Q: Which surface of the target does this minibinder cover?

A: The target is a DsrE family protein from Geovibrionaceae. Two binder helices lie across a largely nonpolar patch, formed by a target helix and the strands beside it.

Q: Here are the starting sequences.

Target: MTDQTIVVHLSSDDPYKAGKAIRFAKRSLDHAEQSVIYLSAQGVKVVQRSSGGFTIPGTETNSLDAIREFLKDGGQIYAGKDCLKIFQIQPTDIIAGCEQADPAITFKYLMAENTKMISW

Binder: SRYERIMRELIKLLDSAIKKGVSEQELFRLFVKFMKKNLGKLDEDQQSAVLSVYFGYLSKNFN

How are replacements judged?

A: Each trial is compared with the template, the best design so far, which is initially this binder. All structures and binding effects are computed predictions, not measurements.

Q: What about leucine in place of Gln47, which rests against target Pro103 from the binder's third helix?

A: It underperforms badly in silico. No reliable binding arrangement emerges, so the new contacts are unknown. This spot may need glutamine's polar tip or unbranched shape.

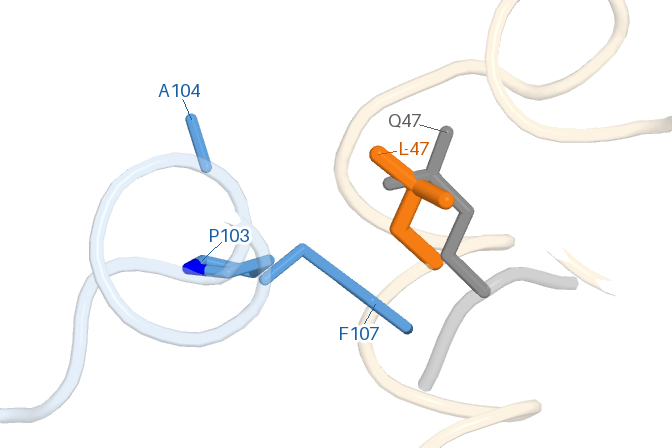
Leucine in place of Gln47 near target Pro103 and Phe107, with the old side chain gray, the new one orange and target residues blue. The close-ups each come from a single predicted structure, whose polar contacts are dashed; a bond that most other predictions lack is treated as absent in the text.

Q: Next come leucine in place of Phe31 and methionine in place of Leu51. Phe31, in the second helix, touches target Phe107, while Leu51, in the third, meets Pro103, Thr106 and Phe107.

A: The pair is predicted to be very harmful, leaving the binder's placement uncertain. Both stay nonpolar, so shape may matter around target Phe107, though neither can be blamed individually.

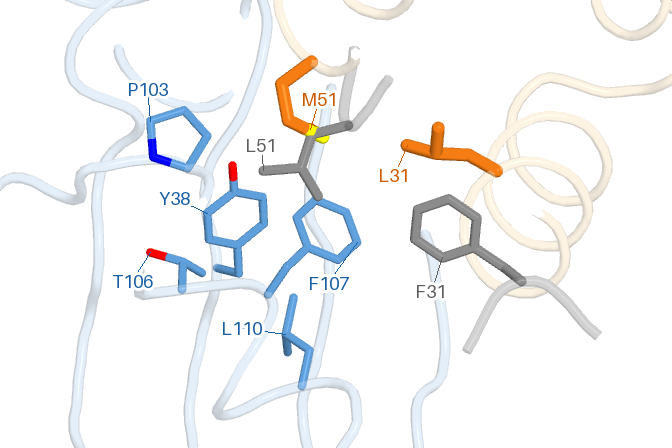
Leucine in place of Phe31 and methionine in place of Leu51, with target Pro103, Thr106 and Phe107.

Q: Binder Glu24 lies against target Ile118 and hydrogen-bonds to Ser119, including its backbone. Phe62, in the binder's tail, has no lasting contact. What about tryptophan in place of Glu24 and isoleucine in place of Phe62?

A: This underperforms in silico. Ile62 reaches target Ser119, but Trp24 finds no steady partner. The lost hydrogen bonds might contribute, though the replacements are not separated.

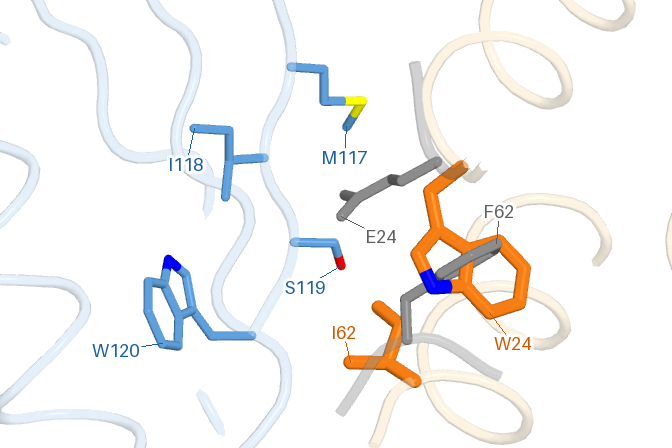
Tryptophan in place of Glu24 and isoleucine in place of Phe62, beside target Ile118 and Ser119.

Q: And isoleucine in place of Leu39, which contacts target Phe107 and Met111 from the second helix, with leucine in place of Phe62?

A: Together they are predicted to be harmful. Ile39 keeps both partners and Leu62 still has none, so the contacts don't explain it.

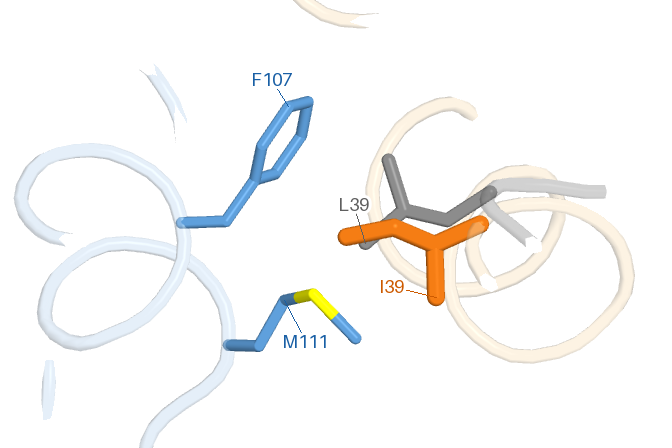
Isoleucine in place of Leu39, with target Phe107 and Met111.

Q: Binder Met35 leans on target Phe107, and Tyr54 on target Met117. How about leucine in place of Met35 and phenylalanine in place of Tyr54?

A: The design underperforms severely in silico, with no dependable docking. Branched leucine may fit against the target ring less well than flexible methionine, but this trial cannot isolate that.

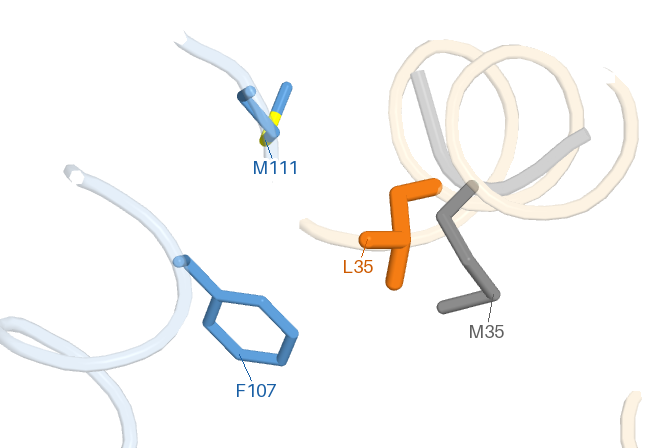
Leucine in place of Met35, with target Phe107 and Met111.

Q: Suppose phenylalanine in place of Tyr54 comes with proline in place of Glu24, the partner of target Ile118 and Ser119.

A: That is predicted to be harmless, though no better, so the template stays. Phe54 still touches target Met117, Pro24 has no stable contact, and binder Ser59 loses its hydrogen bond to target Ser11. Glu24's bonds seem dispensable here, and suspicion in the previous trial shifts toward Leu35.

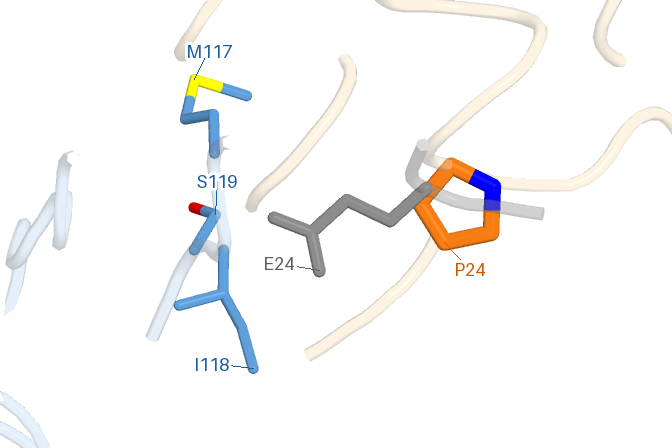
Proline in place of Glu24, near target Met117, Ile118 and Ser119.

Q: What of glutamine in place of Glu24, at that same strand, with methionine in place of Leu39, against target Phe107 and Met111?

A: The prediction is that they are harmful. Met39 keeps its partners, while Gln24 retains only Ser119 and its backbone hydrogen bond. Binder Asn63 gains a bond to target Ser119, but Leu51 loses target Pro103 and Leu58 loses target His9, suggesting a looser third helix.

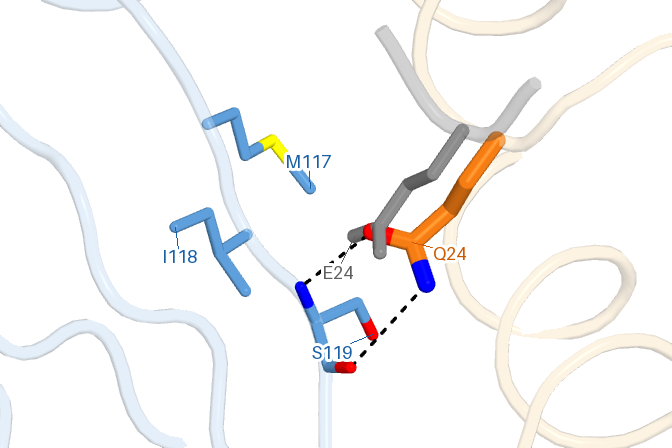
Glutamine in place of Glu24, near target Ile118 and Ser119.

Q: Now glutamine in place of Glu24 accompanies lysine in place of Leu51, which sits among target Pro103, Thr106 and Phe107.

A: This underperforms heavily in silico and yields no trustworthy complex. Burying a charge in those mostly nonpolar surroundings is the likely cost, though Gln24 may contribute.

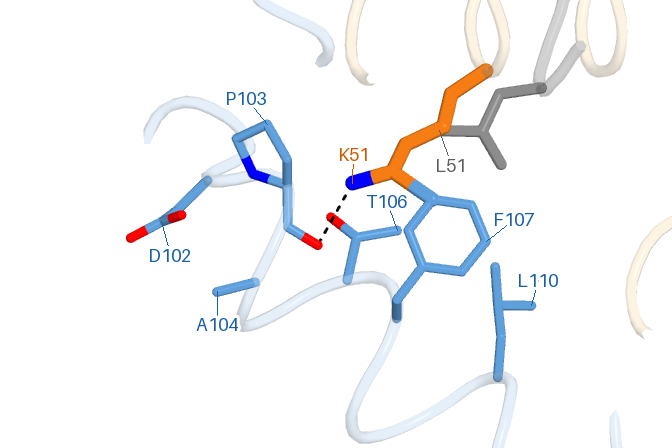
Lysine in place of Leu51, with target Pro103, Thr106 and Phe107.

Q: Binder Phe55 touches target His9, Tyr38, Thr106 and Met117. What happens with methionine in place of Phe55 and asparagine in place of Phe31, the neighbour of target Phe107?

A: A strongly harmful effect is predicted, and the binder has no clear position. Both aromatic rings disappear, probably leaving the target's own rings poorly covered.

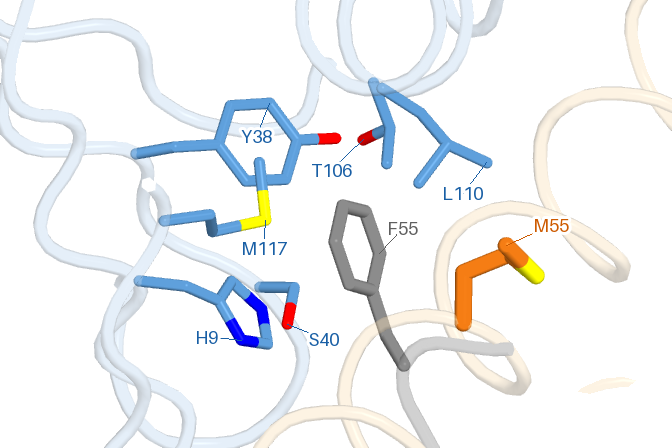
Methionine in place of Phe55, with target His9, Tyr38, Thr106 and Met117.

Q: Consider glycine in place of Phe28, which covers target Leu110 and Met117 from the second helix, and lysine in place of Leu39, by target Phe107 and Met111.

A: In silico the pair underperforms by a wide margin, without a credible binding mode. Glycine removes a side chain and tends to destabilize helices, while lysine brings charge to a greasy surface. Either could be responsible.

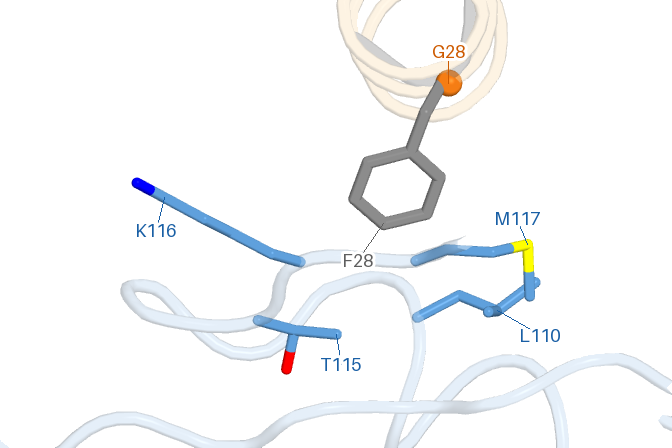
Glycine in place of Phe28, laid onto the earlier design's pose, near target Leu110 and Met117.

Q: What about valine in place of Phe28 alone, facing the same Leu110 and Met117?

A: It is predicted to be harmful. Val28 makes no persistent contact. Binder Phe31 and Val32 pick up target Leu110, while Leu58 loses target His9. Valine is probably too short to bridge the gap.

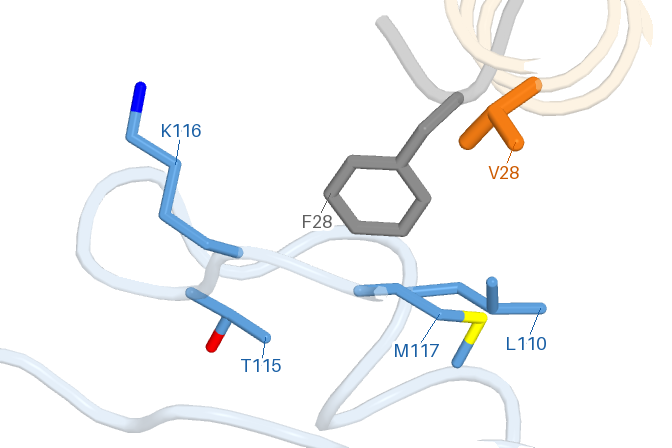
Valine in place of Phe28, near target Leu110 and Met117.

Q: And glutamine in place of Met35, which rests on target Phe107?

A: This single replacement underperforms sharply in silico, leaving the docking unresolved. Glutamine is similar in length but polar. Taken with the leucine trial, that suggests a need for a side chain both nonpolar and flexible.

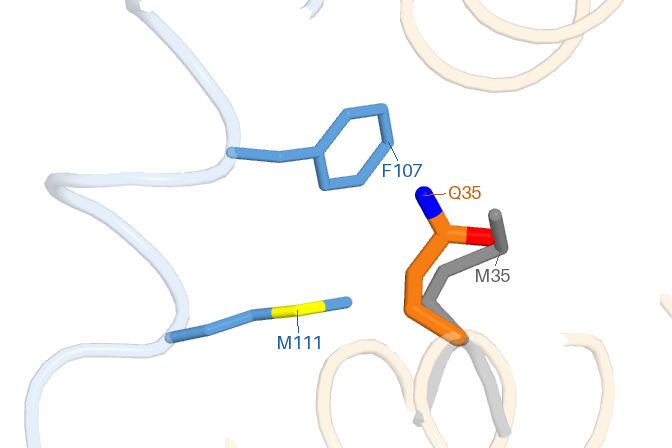
Glutamine in place of Met35, laid onto the earlier design's pose, near target Phe107 and Met111.

Q: Take phenylalanine in place of Tyr54, against target Met117, with tyrosine in place of Phe62, which has no regular partner.

A: The pair outperforms the template in silico and takes over that role. Phe54 keeps target Met117, Tyr62 grazes target Ser119, and binder Leu58 loses target His9. Shedding a hydroxyl may suit the nonpolar methionine, while adding one may suit the serine, but neither replacement is isolated.

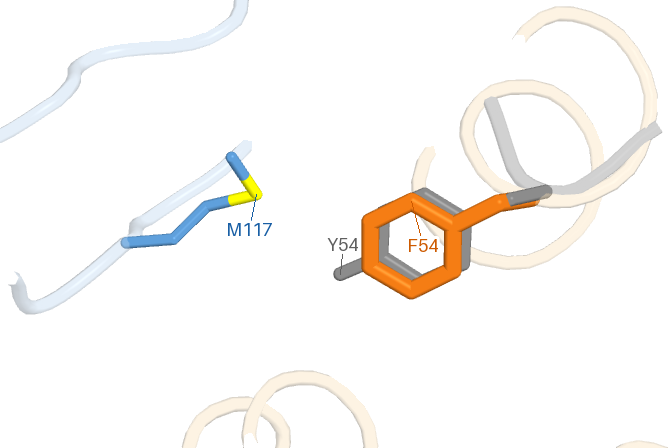
Phenylalanine in place of Tyr54, beside target Met117.

Q: In this template, Phe28 touches target Leu110, Thr115 and Met117, while Lys60, in the third helix, has no consistent contact. What about leucine in place of Phe28 and aspartate in place of Lys60?

A: They are predicted to be helpful, and both enter the template. Leu28 touches only target Leu110, and Asp60 has no steady partner. However, binder Phe54 and Phe55 gain target Leu110, and Glu24 gains target Met117. Leucine may reach where valine cannot while letting its neighbours settle closer, although the charge reversal could also matter.

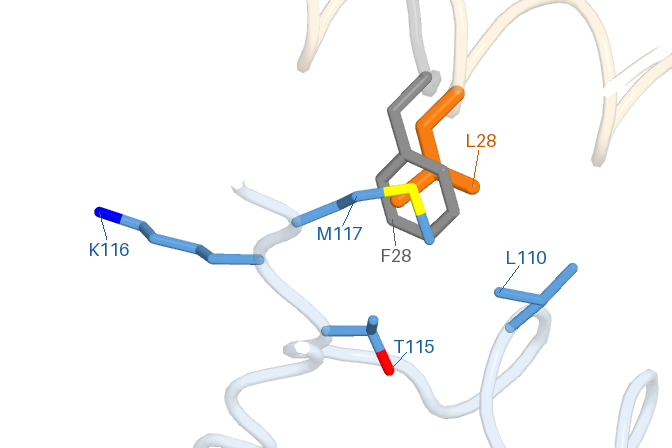
Leucine in place of Phe28, with target Leu110, Thr115 and Met117.

Q: How about tyrosine in place of Phe31, beside target Phe107, and tryptophan in place of Asn63, the terminal residue touching target Trp120?

A: These are predicted to be highly harmful, and no convincing complex forms. The added hydroxyl may be unwelcome on the nonpolar patch, or tryptophan may crowd the tail.

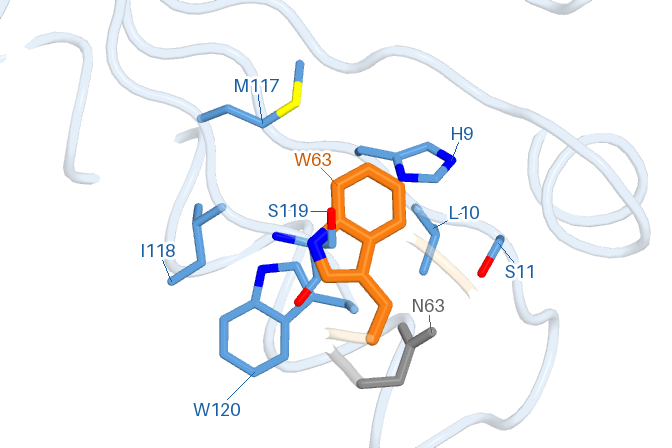
Tryptophan in place of Asn63, laid onto the earlier design's pose, near target Ser119 and Trp120.

Q: Binder Phe54 now touches target Leu110, and Phe55 meets His9, Tyr38, Thr106, Leu110 and Met117. What of tyrosine in place of Phe54 and aspartate in place of Phe55?

A: The design underperforms greatly in silico, and the binder shifts. Tyr54 only brushes target His9, and Asp55 lies against target Cys83. Binder Glu24 trades target Met117, Ile118 and the Ser119 backbone for a hydrogen bond to Ser11, while Gln25 moves onto target Ile118 and Ser119. Since earlier templates accommodate Tyr54, the likelier cause is a small charged group replacing the ring at 55.

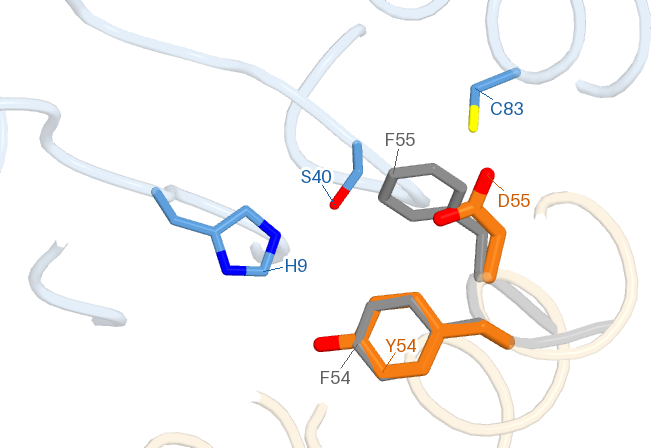
Aspartate in place of Phe55 and tyrosine in place of Phe54, with the old binder laid onto the new pose, near target His9 and Cys83.

Q: And lysine in place of Glu26, a second-helix residue with no sustained target contact?

A: It is predicted to be helpful and joins the template. Lys26 has no sustained contact either, so contacts offer no explanation. An effect on overall charge or helix stability is possible.

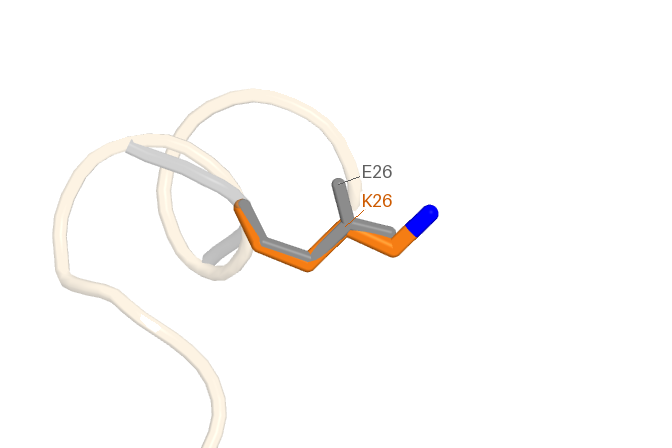
Lysine in place of Glu26, with no target residue close enough to be drawn.

Q: Which design is best overall?

A: That one. It carries Lys26, Leu28, Phe54, Asp60 and Tyr62, and far outperforms the starting binder in silico, with a confidently predicted interface.

Final binder: SRYERIMRELIKLLDSAIKKGVSEQKLLRLFVKFMKKNLGKLDEDQQSAVLSVFFGYLSDNYN

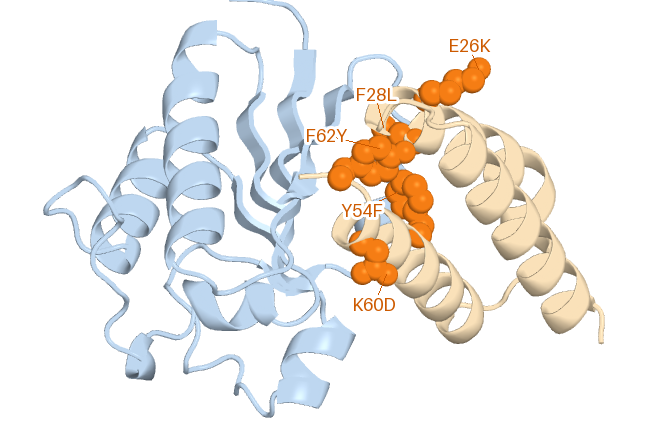
The whole final complex, with the target pale blue, the binder pale orange and side chains that differ from the start as orange spheres.

Q: What does this target want from a binder?

A: The predictions favor close nonpolar cover of target Pro103, Phe107, Leu110 and Met111, supplied by binder Phe31, Val32, Met35, Leu39 and Leu51, with Gln47 alongside. They favor an aromatic ring at binder 55, against target His9 and Tyr38, and leucine at 28 and phenylalanine at 54 near target Leu110. Much of this rests on paired replacements, and the clearest individual evidence is for keeping Met35 and Gln47, avoiding valine at 28 and choosing lysine at 26.

At the target's strand, binder Glu24 and Gln25 hydrogen-bond to the backbone, although Glu24 appears replaceable in one pairing. The predictions argue against putting charged or polar groups into the nonpolar centre, shrinking its side chains too far, or assuming that similar hydrophobic residues are interchangeable.